# Side-chain swaps in a minibinder against a cupin barrel protein

An isoleucine near the end of the target's chain offers a hydrophobic foothold, in a site shared between helices and glycine-containing loops. The target is a Cupin 2 conserved barrel domain-containing protein from Actinomycetota, and its partner is a 63-residue minibinder.

Target sequence: MHVSTSDLPIKMNALGAVARHQGDFGTAFGTLAAEHLVLATGVDVAPLLAGLDDGLCFAPHWGYLIRGRVVVTYGDGSTEVCDAGQCVHWPAGHTVRVEDEAEIVMFSPAAEHHAVMNHMLGVLATIPA

Starting binder: SRDAIALSVIEGLIKSFAEAKNVKILEELLSRLQNHDASPEYRATAERLKRMARRAIAEIRAQ

In silico complex, binder last:
Amino acid sequence: MHVSTSDLPIKMNALGAVARHQGDFGTAFGTLAAEHLVLATGVDVAPLLAGLDDGLCFAPHWGYLIRGRVVVTYGDGSTEVCDAGQCVHWPAGHTVRVEDEAEIVMFSPAAEHHAVMNHMLGVLATIPA
Amino acid sequence: SRDAIALSVIEGLIKSFAEAKNVKILEELLSRLQNHDASPEYRATAERLKRMARRAIAEIRAQ
Repeated sequence: MHVSTSDLPIKMNALGAVARHQGDFGTAFGTLAAEHLVLATGVDVAPLLAGLDDGLCFAPHWGYLIRGRVVVTYGDGSTEVCDAGQCVHWPAGHTVRVEDEAEIVMFSPAAEHHAVMNHMLGVLATIPA
Repeated sequence: SRDAIALSVIEGLIKSFAEAKNVKILEELLSRLQNHDASPEYRATAERLKRMARRAIAEIRAQ
């Protein structure tokens, strides 16, 4: 799911503080890891997920797209386009490709993220230096 | 085998970066292929992928 920050409902607007809030934004569990991603145009994680069940990332992600555009593809074949200025939540069972160079801050359950990252690093290690 | 996995991954990456016209990363992929001594059963695939990357780079640069 995605939502532009300007579309988040105002919950506080007083004395120089403006807070926007949406309470239903997915379910997180366990300890969270944080990422800062800079992804060139044409980056596609799907080849790096080869060998996982269904070839999909099983770590759910929450984040903010600072700049760029990405396309998320889910196990049922549905797609989601995410643009700069959006809060995002990508449930488990996804791949991502970059249409426009993207910068993202991302939070994920640490154990699941570590397992997916180690898998992708293992796949990259098969590629000669 | 490791060569089968690696070359399949590299093929997917070449296709995506060629579509995106990202010459810098295509050149890195080509260099990695050139530095790899593929096992005999995968040498033809490795050569095909080198040609694919070179063609993509040449086509992008001609535009």

All structures and outcomes here are computed predictions, and none has been confirmed by experiment. Each trial makes one swap in the binder, starting from the best design so far.

## Trial 1: Ser16 to Asn

Problem: Ser16, in the binder's first helix, hydrogen-bonds to the backbone of target Gly42. How does Asn fare there?

Solution: The variant underperforms in silico, so Ser stays. Its modelled placement is too uncertain to show what Asn touches or to explain the loss.

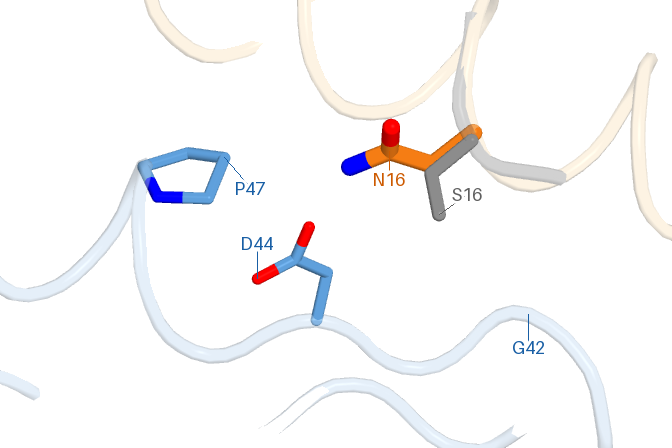
Ser16 to Asn, with the old side chain gray, the new one orange, and target Gly42, Asp44 and Pro47 blue. Each close-up shows one of several predicted models, with close polar atoms joined by dashes; the description keeps to bonds found in a majority of the models.

## Trial 2: Ile5 to Arg

Problem: Ile5, early in the first helix, only grazes target Thr126. What does Arg do here?

Solution: The swap is predicted to be beneficial and is kept. Arg also just grazes Thr126, so the contacts offer no clear reason.

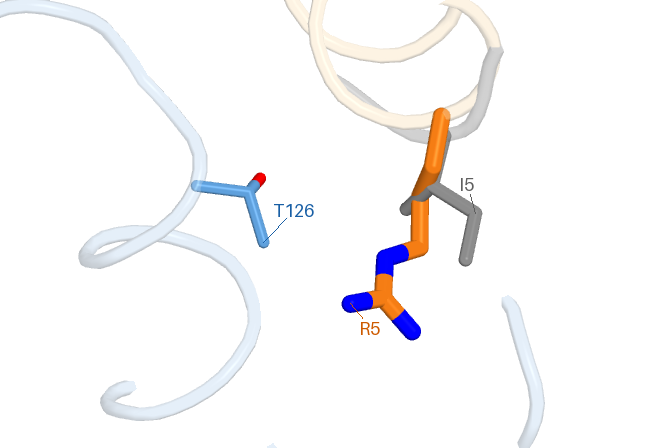
Ile5 to Arg, beside target Thr126.

## Trial 3: Val9 to Ala

Problem: First-helix Val9 rests against target Val123 and Ile127. What follows from trimming it to Ala?

Solution: Ala outperforms Val in silico and is carried forward. It meets target Pro47 instead. Binder Arg32 moves its hydrogen bond from the backbone of target Pro128 to that of Ile127, binder His36 gains one to target Thr126, and binder Arg2 loses one to target Ala125. The smaller side chain may let the binder settle differently.

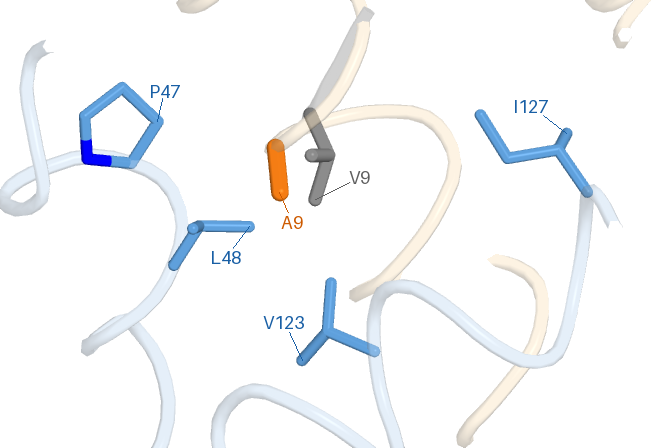
Val9 to Ala, with target Pro47, Leu48, Val123 and Ile127.

## Trial 4: Ile10 to Thr

Problem: Ile10, in the first helix, lies against target Ile127. How does Thr compare?

Solution: It underperforms in silico, and Ile remains. Thr still reaches Ile127, but a smaller, more polar side chain probably suits that hydrocarbon surface less well.

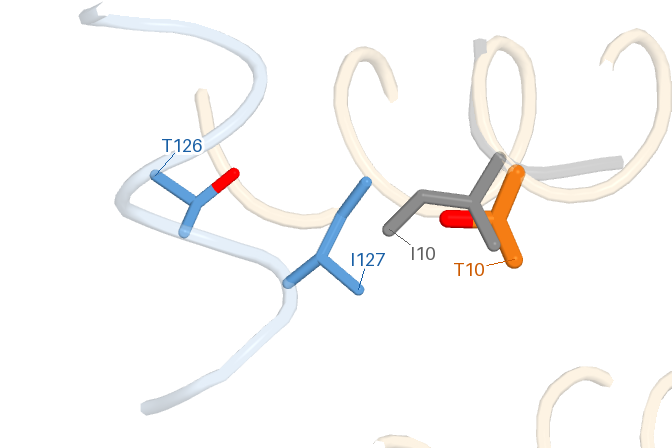
Ile10 to Thr, near target Thr126 and Ile127.

## Trial 5: Leu13 to Trp

Problem: Leu13, midway along the first helix, contacts target Pro47 and Leu48. What happens with Trp?

Solution: The swap is predicted to be strongly deleterious and is dropped. Trp keeps both contacts, adds target Leu124 and Ile127, and hydrogen-bonds to the backbone of target Asp44. However, binder Arg32 and His36 lose their bonds to target Ile127 and Thr126, with Arg32 returning to Pro128. The bulky ring may gain contacts at the expense of the overall fit.

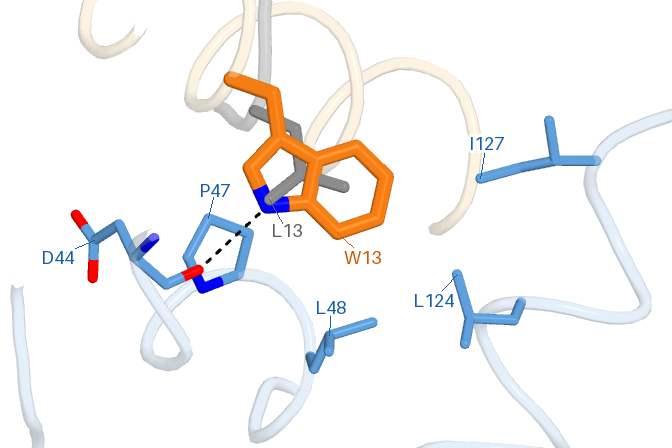
Leu13 to Trp, among target Asp44, Pro47, Leu48, Leu124 and Ile127.

## Trial 6: Asp3 to Glu

Problem: Asp3, near the start of the first helix, brushes target Thr126. What does lengthening it to Glu do?

Solution: This variant far outperforms the best design so far in silico and replaces it. Glu still only brushes Thr126, but binder Leu7 now meets target Ile127. Binder Arg32 gains a hydrogen bond to the backbone of target Leu124 and shifts its packing from Ile127 to Pro128, while binder His36 loses its bond to Thr126. The benefit may therefore be indirect.

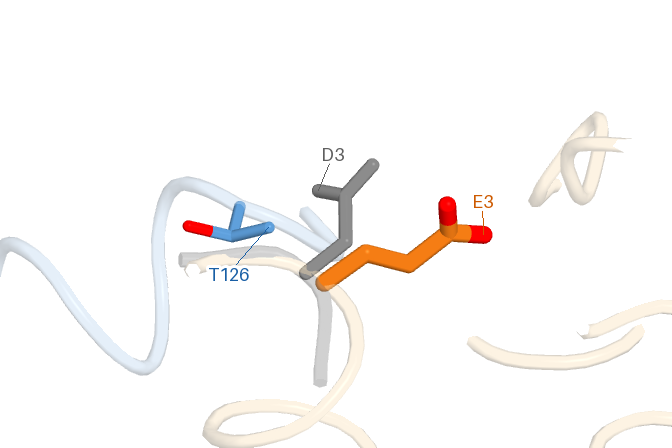
Asp3 to Glu, beside target Thr126.

## Trial 7: Arg5 to Phe

Problem: Binder Arg5 now lies against target Ala50 and Val123. How does aromatic Phe fare?

Solution: It underperforms by a wide margin in silico, so Arg stays. Phe keeps Ala50 but trades Val123 for target Gly51. With Ile also trailing Arg, this position seems to prefer a flexible, charged side chain to a hydrophobic one.

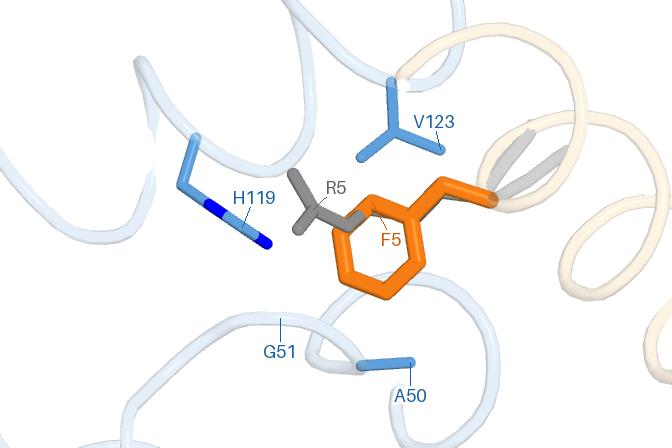
Arg5 to Phe, with target Ala50, Gly51, His119 and Val123.

## Trial 8: Arg32 to His

Problem: Arg32, in the binder's second helix, hydrogen-bonds to the backbones of target Leu124 and Ile127 and leans on Pro128 and Ala129. What if it becomes His?

Solution: The predicted effect is strongly deleterious, and Arg is retained. His holds only the Ala129 contact, and binder Leu13 loses target Leu48. His probably lacks the reach and the array of donors needed to bridge these backbone carbonyls.

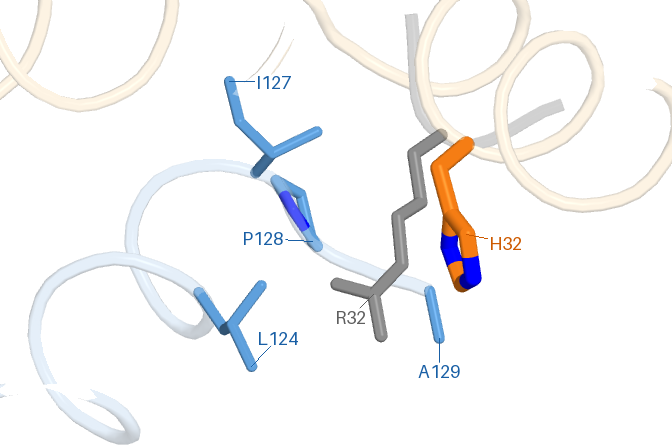
Arg32 to His, with target Leu124, Ile127, Pro128 and Ala129.

## Trial 9: Lys15 to Pro

Problem: Lys15, in the binder's first helix, makes no consistent contact with the target. Does a swap to Pro matter?

Solution: Pro underperforms in silico and is discarded. It makes no consistent contact either, and binder Leu13 loses target Leu48. Proline lacks the backbone NH that a helix relies on, so it may distort the binding helix.

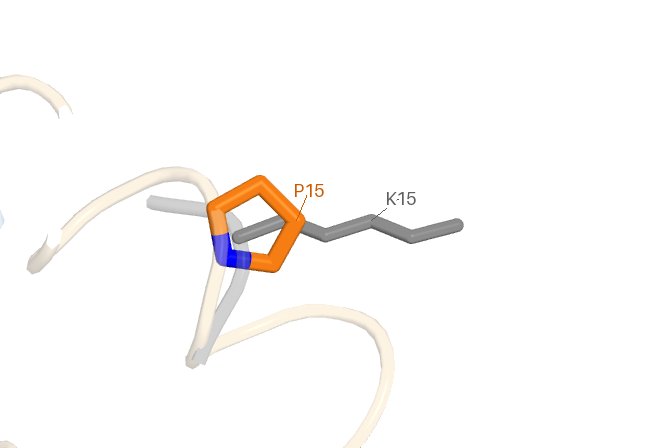
Lys15 to Pro, with no target residue close enough to draw.

## Trial 10: His36 to Leu

Problem: His36, in a binder loop, sits against target Ile127. What does Leu change?

Solution: The swap is predicted to be deleterious, so His stays. Leu meets target Pro128 instead, binder Ala6 and Leu7 lose Ile127, and binder Arg5 loses target Val123. The loop residue may help seat the first helix.

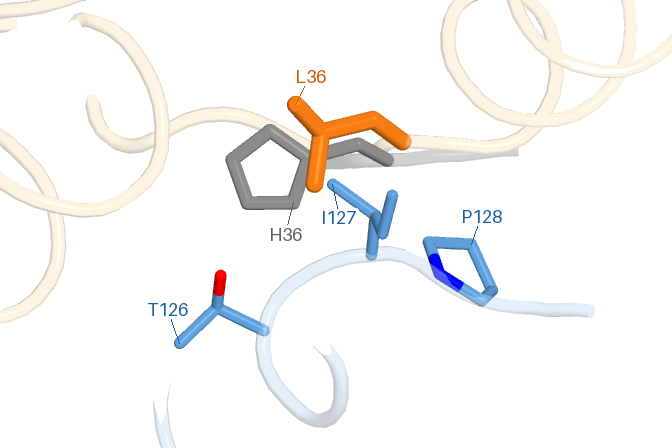
His36 to Leu, near target Thr126, Ile127 and Pro128.

## Trial 11: Ala20 to Gly

Problem: Ala20, late in the first helix, rests on target Thr41. What comes of removing its methyl group to give Gly?

Solution: The swap is predicted to be neutral and is not carried forward. Gly only skims target Thr41 and Gly42, suggesting that the methyl contact contributes little.

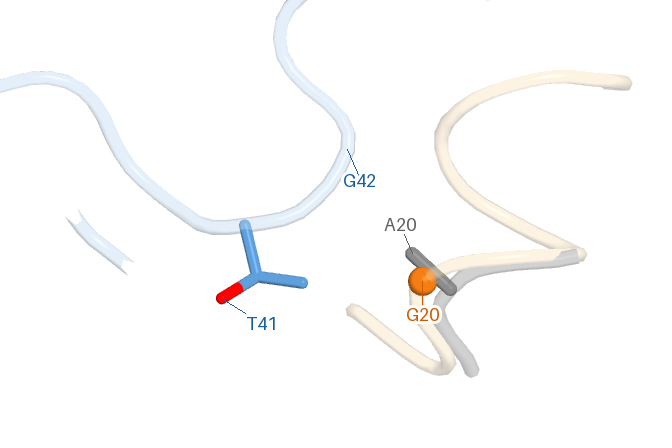
Ala20 to Gly, beside target Thr41 and Gly42.

## Trial 12: Phe17 to Asn

Problem: First-helix Phe17 covers target Gly42 and Val43. How does Asn compare?

Solution: In silico it underperforms heavily, and Phe remains. Asn hardly reaches Gly42, and binder Ser16 switches its hydrogen bond from Gly42 to target Asp44. The loss probably reflects the missing flat, nonpolar face against this loop.

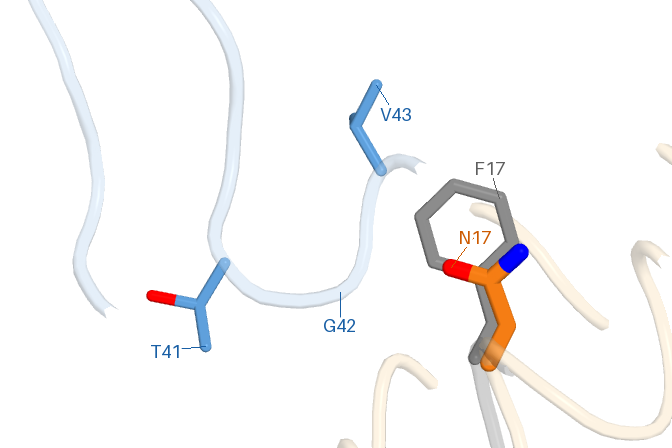
Phe17 to Asn, with target Thr41, Gly42 and Val43.

## Trial 13: Glu3 to Gln

Problem: Binder Glu3 makes only glancing contact with target Thr126. What happens with uncharged Gln?

Solution: Gln is predicted to be strongly deleterious, so Glu stays. Gln sits more fully against Thr126, yet binder Leu7 loses target Ile127 and binder Arg32 loses its bond to target Leu124. Since Asp also trails Glu, both length and negative charge appear to matter.

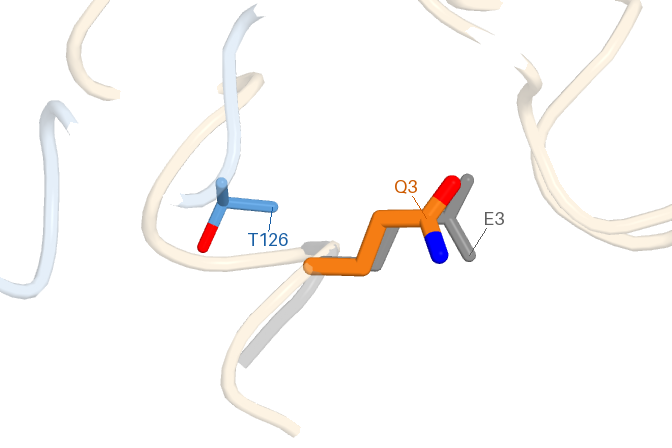
Glu3 to Gln, beside target Thr126.

## Trial 14: Leu33 to Glu

Problem: Leu33, in the second helix, lightly touches target Ile127. What does Glu do there?

Solution: The variant greatly underperforms in silico and is set aside. Glu skims target Pro128 and Ala129. Among other shifts, binder Ala6 and Leu7 lose Ile127, and binder Leu13 loses target Leu48. A charge here may upset the packing between the binder's helices.

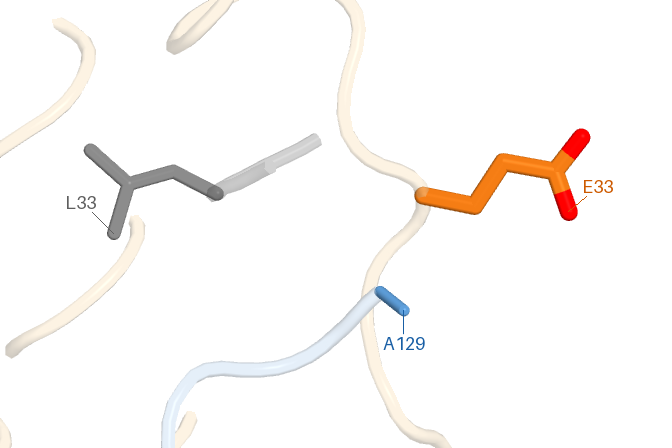
Leu33 to Glu near target Ala129, with the old binder laid onto the new pose.

## Trial 15: Phe17 to Tyr

Problem: Binder Phe17 lies across target Gly42 and Val43. What does adding a hydroxyl, as Tyr, do?

Solution: The swap is predicted to be strongly deleterious, and Phe is kept. Tyr touches the same residues, so the contacts do not explain it. One possibility is that this spot tolerates polar groups poorly, which would also fit Asn.

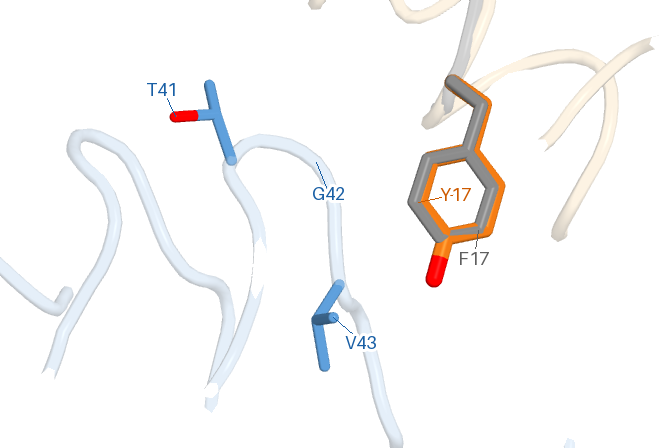
Phe17 to Tyr, with target Thr41, Gly42 and Val43.

## Trial 16: Ser16 to Gly

Problem: Binder Ser16 hydrogen-bonds to the backbone of target Gly42. How does Gly fare?

Solution: It underperforms in silico, leaving Ser in place. Gly merely grazes Gly42, without the bond. Taken with Asn, this suggests that a small hydroxyl side chain suits the spot.

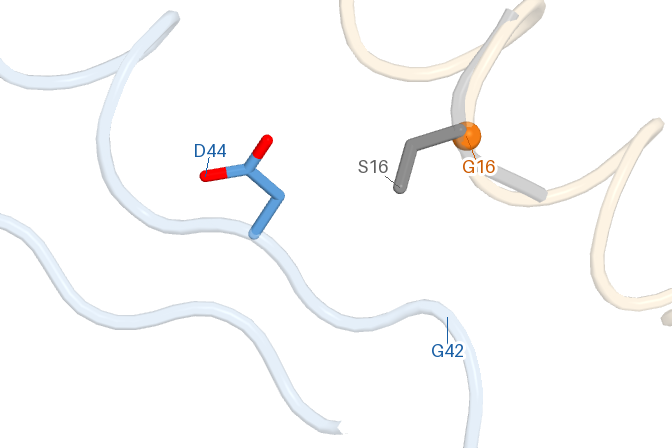
Ser16 to Gly, near target Gly42 and Asp44.

## What the target wants from a binder

The best design overall carries Asp3 to Glu, Ile5 to Arg and Val9 to Ala. It far outperforms the start in silico, and its interface is modelled with confidence.

Final binder: SREARALSAIEGLIKSFAEAKNVKILEELLSRLQNHDASPEYRATAERLKRMARRAIAEIRAQ

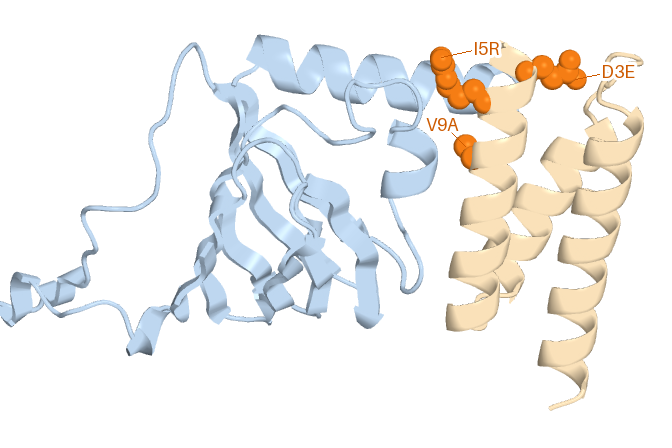
The final complex, with the target pale blue, the binder pale orange and side chains that differ from the start as orange spheres.

The predictions favor nonpolar packing around target Ile127, supplied by binder Ala6, Leu7 and Ile10, with His36 alongside. Over target Pro47 they favor a small Ala9 and a medium-sized Leu13, and over target Gly42 and Val43 the plain ring of Phe17.

The modelled hydrogen bonds go to the target's backbone: from binder Ser16 to Gly42, from the untested Asn22 to Thr41, and from the long Arg32 to Leu124 and Ile127. Near the binder's start, Glu3 and Arg5 are preferred, while position 20 accepts Ala or Gly.

In the binder, the predictions argue against extra bulk at 9 or 13, polar groups at 10, 17 or 33, hydrophobic replacements at 5 or 36, a shorter side chain at 32, and proline within the first helix.